The target was a DUF1244 domain-containing protein from Erythrobacter.

Target sequence (residues cited without a prefix): MDTNTDPLDQLPDAVAATAFRRLVRHLRHRHDAQNIDLMGLAGFCRNCLADWIVDGGFDGDKATAREVIHGMPQDEWKATRQTPATPEQLARMEASLARNAKE

Starting antibody Fv (heavy chain H:, light chain L:, each numbered sequentially): VH: EVQLVESGGGLVQPGGSLRLSCAASGFTYDMHSDHWVRQAPGKGLEWVASIIDKADVLSYADSVKGRFTISADTSKNTAYLQMNSLRAEDTAVYYCARVDYGSDRSLRYFDYWGQGTLVTVSS VL: DIQMTQSPSSLSASVGDRVTITCRASQSIDDLLAWYQQKPGKAPKLLIYSASNLQSGVPSRFSGSRSGTDFTLTISSLQPEDFATYYCQQSFTLPWTFGQGTKVEIK

This is the structural model for those sequences.
């Protein structure tokens, strides 16, 4: 019974929301960890968080959700915060995503 | 049913521009890469560009860098190839292809191909 | 860039023959190689992935193998529908590159 007894599910919504907003702002600050780096490390990134708020009922399209998470339009984030992916970053991301698919 | 459908090919003069589209349908995973692969008449296959939109990764073959731009509109499940400063050697059938990251076996291999769209660059 | 060198560039064979096509990578690519079949006027079709794994729906007469940087596609008993051009493709690092192709003609 992983969902009915999970301590995470007992966390009050206001406490969870506060922690989530702090996570998102921290990720904006740490833009040296690019979306491909986060994917390679943990199998998710800022764009995944945007998808998850849409899944949770966010009243807007994916582009607007990405703006909420990044704190700016995504084209601006790509232009001002990102550098081109390296072969090593691509390899780490692909290995990480294979682990997501297996669950 | 999984489909990729290209459009936007045609005849254009050297120095001109075209935009190709690749509309995808029937895919259940949203983690994927979209690619353009071209084939000049009577020649082999050449990878041109790729996008991993969720990871903000774009890559280009040296032969097209600075002239072609790949992009995606995830709300339409569509990838685009904007081709500028076209040259005669860009004449080819352009295929779109997708690597679906939802299964281990499809991480780096083109499971899904569109029908191709012909681009002819000629005076 | 990783160069993929296929041989032969073309071949003719009879129905029932064993056909072998080779592909050599210019550097190590582990087993990250695919084989595609392309018939005239059609998009390529994936046959073999990860050097030796048969894609679903592909006849068992097709097989792939690896020895170091040399890769082999084998058709154990050639059929009339196997008239096509075959390409290898490495997916170890971008740019992903294809061999130049091998045209198989049935006598």
């Amino acid at each position: 019974m992983d969902t009915n007894t999970d301590p995470l599910d007992q966390l009050p919504d206001a406490v969870a929301a506060t922690a989530f907003r702090r996570l998102v702002r921290h990720l904006r600050h740490r833009h040296d960890a690019q979306n491909i780096d986060l994917m390679g490390l943990a199998g998710f990134c800022r764009n995944c968080l945007a998808d998850w708020i849409v899944d949770g009922g966010f009243d807007g399209d994916k582009a607007t959700a990405r703006e909420v998470i990044h704190g700016m339009p995504q084209d601006e984030w790509k232009a001002t915060r990102q550098t081109p992916a390296t072969p090593e970053q691509l390899a780490r991301m692909e290995a990480s995503l294979a682990r997501n698919a297996k669950e | 049913e999984v489909q990729l459908v290209e459009s936007g090919g045609g005849l254009v003069q050297p120095g001109g521009s075209l935009r190709l589209s690749c509309a995808a349908s029937g895919f259940t995973y949203d983690m994927h890469s979209d690619h353009w692969v071209r084939q000049a008449p009577g020649k082999g296959l050449e990878w041109v560009a790729s996008i991993i939109d969720k990871a903000d990764v774009l890559s280009y073959a040296d032969s097209v860098k600075g002239r072609f731009t790949i992009s995606a509109d995830t709300s339409k499940n569509t990838a685009y190839l904007q081709m500028n400063s076209l040259r005669a050697e860009d004449t080819a059938v352009y295929y779109c292809a997708r690597v679906d990251y939802g299964s281990d076996r499809s991480l780096r291999y083109f499971d899904y191909w569109g029908q191709g769209t012909l681009v002819t660059v000629s005076s | 860039d990783i160069q993929m060198t296929q041989s032969p560039s073309s071949l003719s064979a009879s129905v029932g023959d064993r056909v072998t096509i080779t592909c050599r990578a210019s550097q190590s690519i582990d087993d990250l190689l695919a084989w595609y079949q392309q018939k005239p006027g059609k998009a390529p079709k994936l046959l073999i992935y990860s050097a030796s794994n048969l894609q679903s729906g592909v006849p068992s007469r097709f097989s792939g193998s690896r020895s170091g940087t040399d890769f082999t596609l084998t058709i154990s008993s050639l059929q009339p529908e196997d008239f096509a051009t075959y390409y290898c493709q490495q997916s170890f690092t971008l740019p992903w590159t294809f061999g130049q192709g091998t045209k198989v003609e049935i006598k």

All structures and binding outcomes here were computed, and none was measured.

## Round 1

H:A55R/H:S103Y changed two heavy-chain loops. In CDR-H2, H:A55 grazed N35, I36, M39, N47 and M93, while H:S103 in CDR-H3 had no stable contact. By the model, the variant was far less likely to bind than the starting design. It could not be placed reliably on the target. A long, charged arginine may have fitted poorly among I36 and the methionines, though the tyrosine could also have contributed.

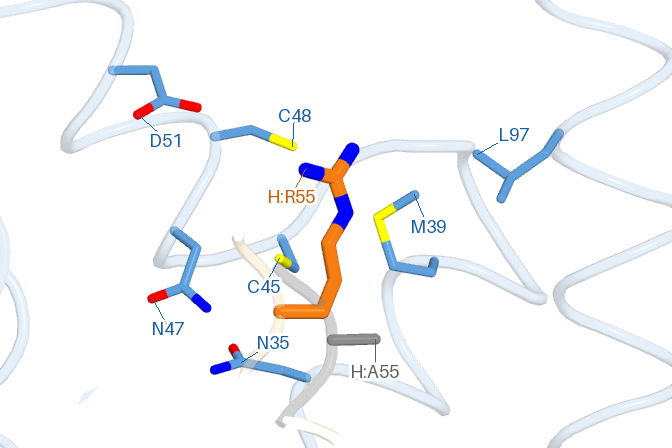
H:A55R near N35, M39 and N47, with the old side chain gray, the new one orange and target residues blue. Dashes in these pictures mark polar contacts in a single prediction; the discussion ignores those that don't recur across predictions.

## Round 2

H:K54D/H:R108Y replaced two positive residues. H:K54 had a salt bridge with D51, a backbone hydrogen bond to N47 and packing against C48; H:R108 paired with E94. Binding became far less likely in the model, so the starting design stayed. No dependable pose emerged. Both salt bridges were forfeited, and the new aspartate may have repelled D51.

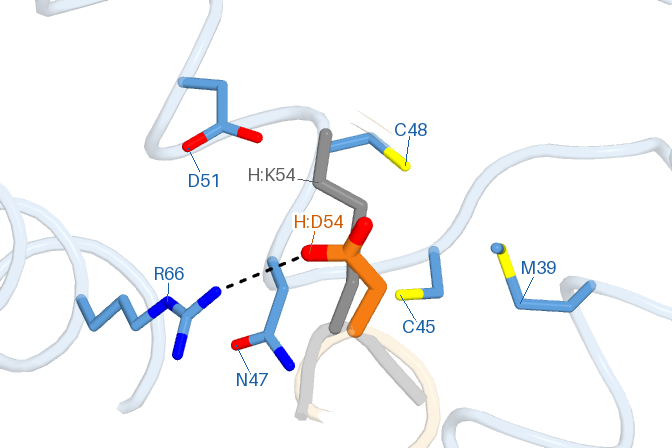
H:K54D with N47, C48 and D51.

## Round 3

H:G102L/H:S103H enlarged two CDR-H3 residues, of which only the glycine brushed the target, at A101. The predicted chance of binding was about the same, and the pair was dropped. Neither new side chain made a lasting contact, so the added bulk probably lay outside the interface.

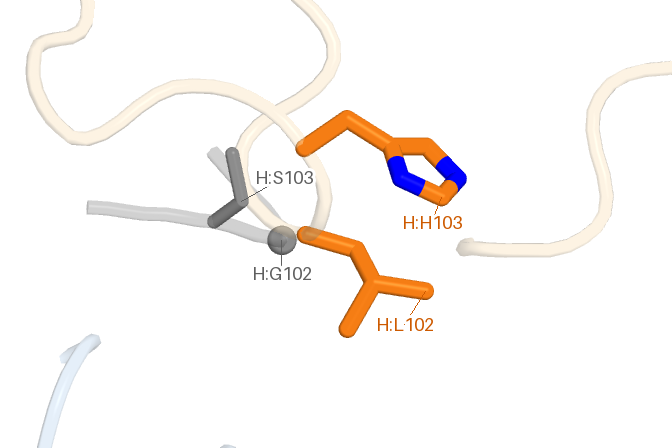
H:G102L/H:S103H, with the old binder laid onto the new pose and no target residue near enough to draw.

## Round 4

H:D30Y/H:S103W introduced two aromatics. H:D30 in CDR-H1 sat near the like-charged D51, and H:S103 had no regular partner. The model rated the variant less likely to bind, and it was discarded. Its pose was uncertain, leaving no contacts to explain why removing an apparent repulsion brought no net gain.

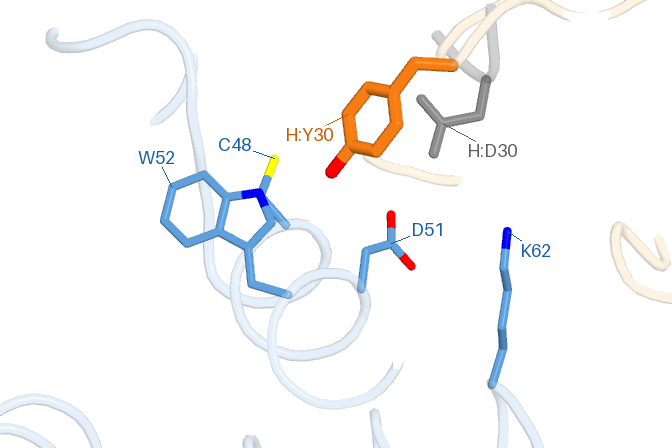
H:D30Y near C48, D51 and W52, with the variant laid onto the earlier pose.

## Round 5

H:A55L lengthened the alanine that lightly touched N35, I36, M39, N47 and M93. This design was more likely to bind, by the model, and became the current lead. The leucine packed against I36, M39, C45 and M93, and H:K54 gained packing on N47. Leucine probably filled a hydrophobic pocket that alanine had left largely empty.

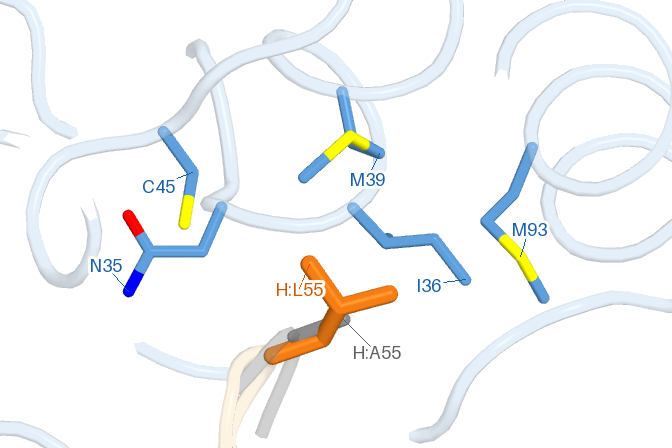
H:A55L among N35, I36, M39, C45 and M93.

## Round 6

H:Y101W/H:G102W altered CDR-H3, where the tyrosine rested on M93 and L97 and the glycine skimmed A101. The model made binding less likely than for the current lead, which was kept. H:W101 retained the same partners and H:W102 reached N100. These contacts did not explain the decline, though adjacent tryptophans might have strained the loop.

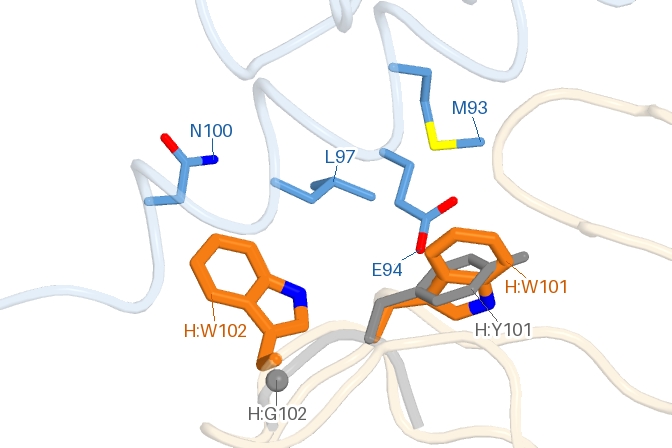
H:Y101W/H:G102W beside M93, E94, L97 and N100.

## Round 7

H:I52M/H:G102A changed an isoleucine in faint contact with L90 and M93, along with the glycine near A101. The pair was less likely to bind in the model and was set aside. H:M52 packed on M93, while H:A102 had no stable contact. The cause was unclear, and glycine loss alone was a weak explanation, since round 3 had tolerated it.

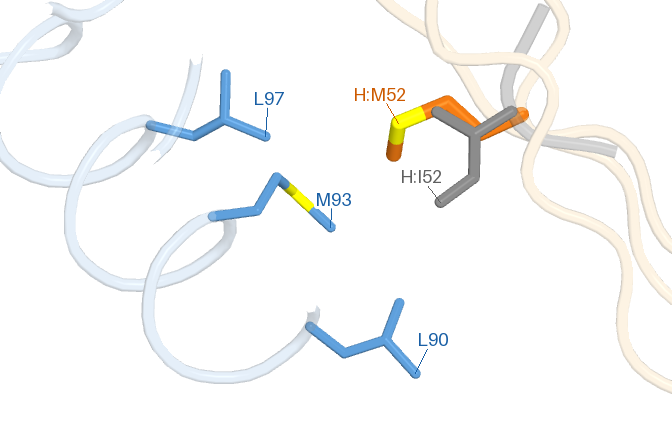
H:I52M near L90, M93 and L97.

## Round 8

H:Y29F/H:L58E combined mutations in CDR-H1 and CDR-H2. H:Y29 had no consistent target contact, and H:L58 just reached K78. The modelled likelihood of binding hardly moved, so the current lead stood. H:F29 stayed out of contact, while H:E58 formed a salt bridge with K78. That bridge may have been worth little, or the other mutation may have offset it.

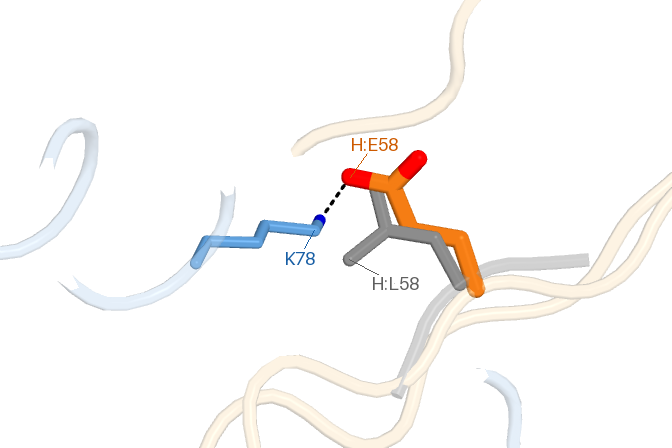
H:L58E beside K78.

## Round 9

H:L58E/L:F92Y again replaced the leucine near K78, this time with a CDR-L3 phenylalanine that had no steady partner. By the model, the result was more likely to bind, and both mutations entered the current lead. H:E58 again bridged to K78, whereas L:Y92 made no lasting contact. Glutamate plausibly suited the neighboring lysine, but given round 8, it could not take sole credit.

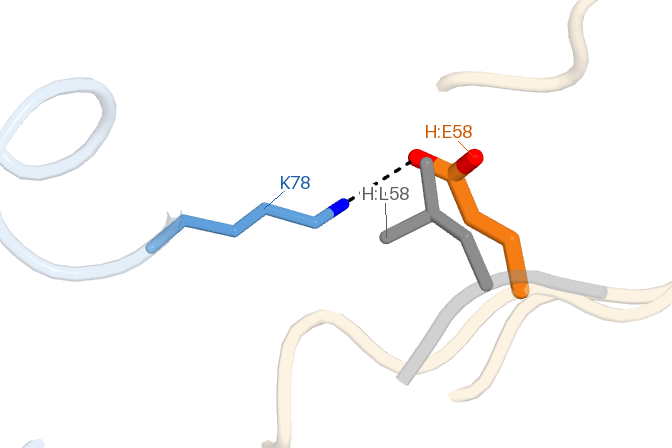
H:L58E and the target's K78.

## Round 10

H:V57L/L:L94Y enlarged a valine that packed on A85 and a CDR-L3 leucine with no stable contact. Binding was more likely according to the model, and this became the current lead. H:L57 stayed on A85, and L:Y94 reached L90. Elsewhere, L:Y92 gained packing on P87, H:Y101 on E94 and H:D56 on Q74. H:D30 no longer lay close to D51, while H:M31 lost its packing on M39 and H:K54 its packing on N47. A small shift that engaged the light chain may explain the gain, though neither mutation was tested alone.

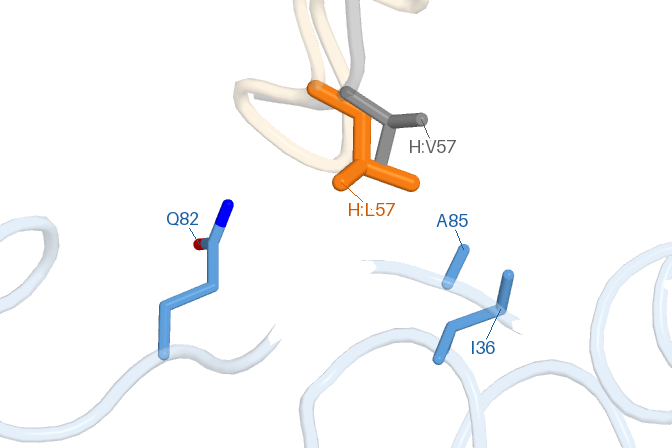
H:V57L near I36, Q82 and A85.

## Round 11

H:S103P/H:R105P put prolines at two CDR-H3 positions lacking regular target contacts. The variant was about as likely to bind as the current lead, by the model, and was not kept. H:P103 packed on A101, while H:P105 found no partner. This stretch apparently tolerated stiffening without profiting from it.

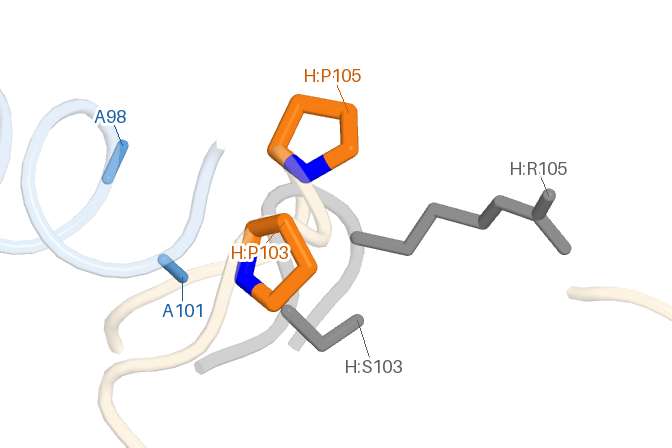
H:S103P/H:R105P near A98 and A101.

## Round 12

H:L107V/L:Y94F trimmed the residues packing on E94 and L90, respectively. The model found binding about equally likely, and the current lead remained. Both contacts survived, suggesting that the ring of L:Y94 served without its hydroxyl and that a shorter side chain sufficed at H:107.

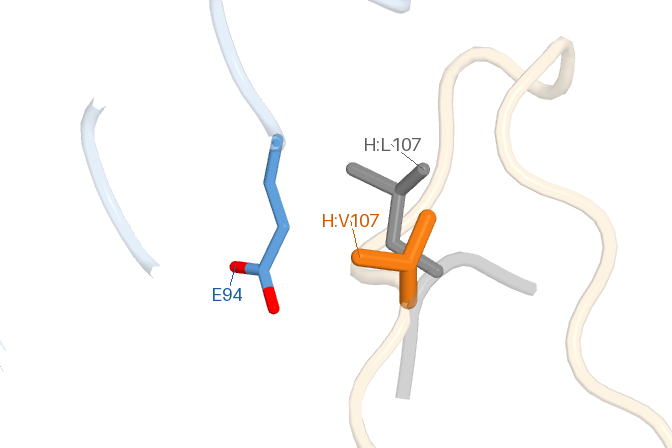
H:L107V against E94.

## Round 13

H:D53E/H:L55S changed two CDR-H2 residues. H:D53 had salt bridges with K62 and R66, plus a backbone hydrogen bond to R66; H:L55 packed against N35, I36, M39, C45 and M93. The variant was far less likely to bind, by the model, and was rejected. H:E53 preserved the aspartate's interactions, but H:S55 only grazed its surroundings. H:K54 also lost its packing on C48, and H:Y101 lost M93. Leaving a small polar residue in the hydrophobic pocket was the likelier cause, consistent with round 5.

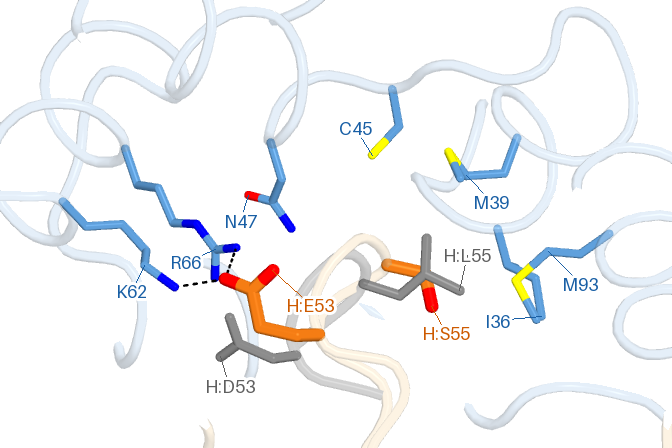
H:D53E/H:L55S with I36, M39, C45, K62, R66 and M93.

## Round 14

H:D104R/H:Y109V replaced an aspartate that brushed K102 and a tyrosine with no stable contact. Predicted binding was neither more nor less likely, so neither mutation was retained. Neither new residue engaged the target, although H:S106 gained packing on E94. Both positions seemed peripheral.

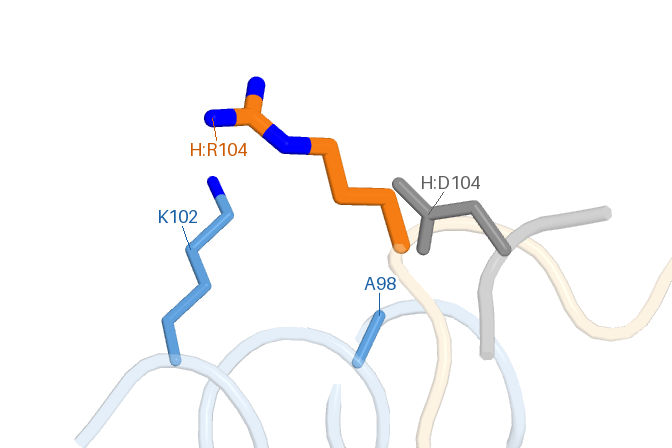
H:D104R near A98 and K102.

## Round 15

H:D53E/H:K54P changed the aspartate paired with K62 and R66, and the lysine contacting N47, C48 and D51. By the model, the chance of binding was essentially unchanged, and the current lead held. H:E53 kept only the K62 bridge, and H:P54 only the backbone bond to N47. H:D56 picked up a bridge to R66, H:L55 a backbone bond to N47, and H:L57 packing on Q82, while packing of H:L55 on C45 and H:D56 on Q74 disappeared. The rearrangement may have compensated for the losses. The D51 bridge thus appeared dispensable here, and the tolerance of H:E53 further implicated serine in round 13.

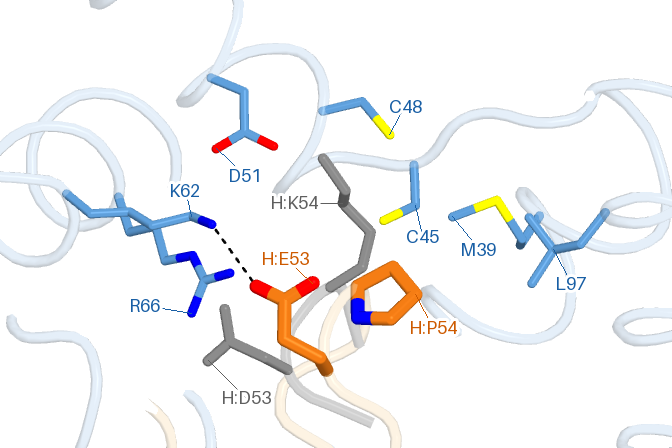
H:D53E/H:K54P near C48, D51, K62 and R66.

## Round 16

L:T93D changed a CDR-L3 threonine in slight contact with P87. The model judged it about as likely to bind, and it was not adopted. The aspartate packed on P87, but proline offered its charge no partner, which may explain the lack of gain.

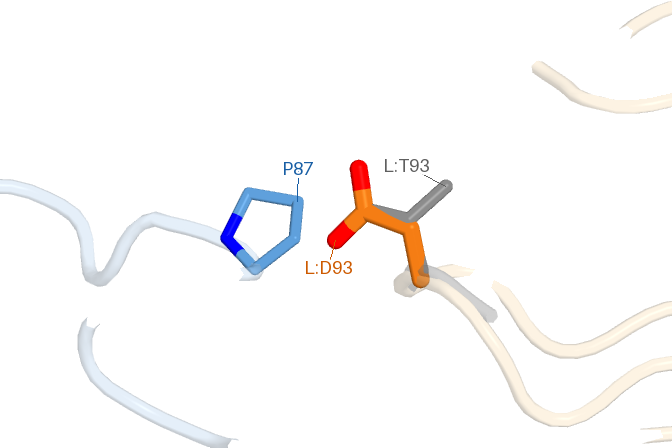
L:T93D beside P87.

## What the predictions favored

The best design came from round 10 and carried H:A55L/H:V57L/H:L58E/L:F92Y/L:L94Y. By the model, it was far more likely to bind than the starting design, although its predicted interface was only moderately confident.

Final sequence: VH: EVQLVESGGGLVQPGGSLRLSCAASGFTYDMHSDHWVRQAPGKGLEWVASIIDKLDLESYADSVKGRFTISADTSKNTAYLQMNSLRAEDTAVYYCARVDYGSDRSLRYFDYWGQGTLVTVSS VL: DIQMTQSPSSLSASVGDRVTITCRASQSIDDLLAWYQQKPGKAPKLLIYSASNLQSGVPSRFSGSRSGTDFTLTISSLQPEDFATYYCQQSYTYPWTFGQGTKVEIK

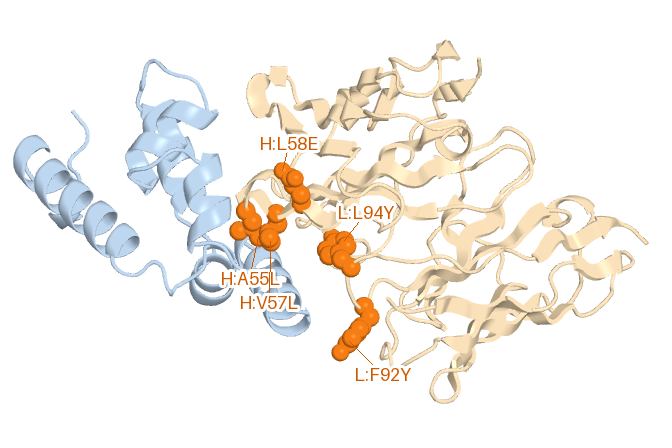
The final complex, with the target pale blue, the binder pale orange and side chains differing from the start as orange spheres.

CDR-H2 carried much of the interface. The clearest preference was for leucine at H:55, in the pocket lined by I36, M39, C45 and M93. Around it, the favored design placed acidic residues against basic ones: H:D53 with K62 and R66, and H:D56 and H:E58 with K78. H:K54 paired with D51, though proline was tolerated alongside H:D53E.

Further packing came from H:L57 on A85, H:I52 on M93, H:M31 on L97, and H:Y101 across M93, E94 and L97, with H:R108 bridging to E94. The predictions also favored a design with light-chain aromatics against P87 and L90, where tyrosine or phenylalanine served at L:94.

The changes to avoid, all seen only in paired mutations, were arginine or serine at H:55, aspartate at H:54 together with loss of H:R108, methionine at H:52 with alanine at H:102, and tryptophan or added tyrosine across H:101 to H:103. Other changes from H:102 to H:105 brought no predicted gain, even when they added a contact.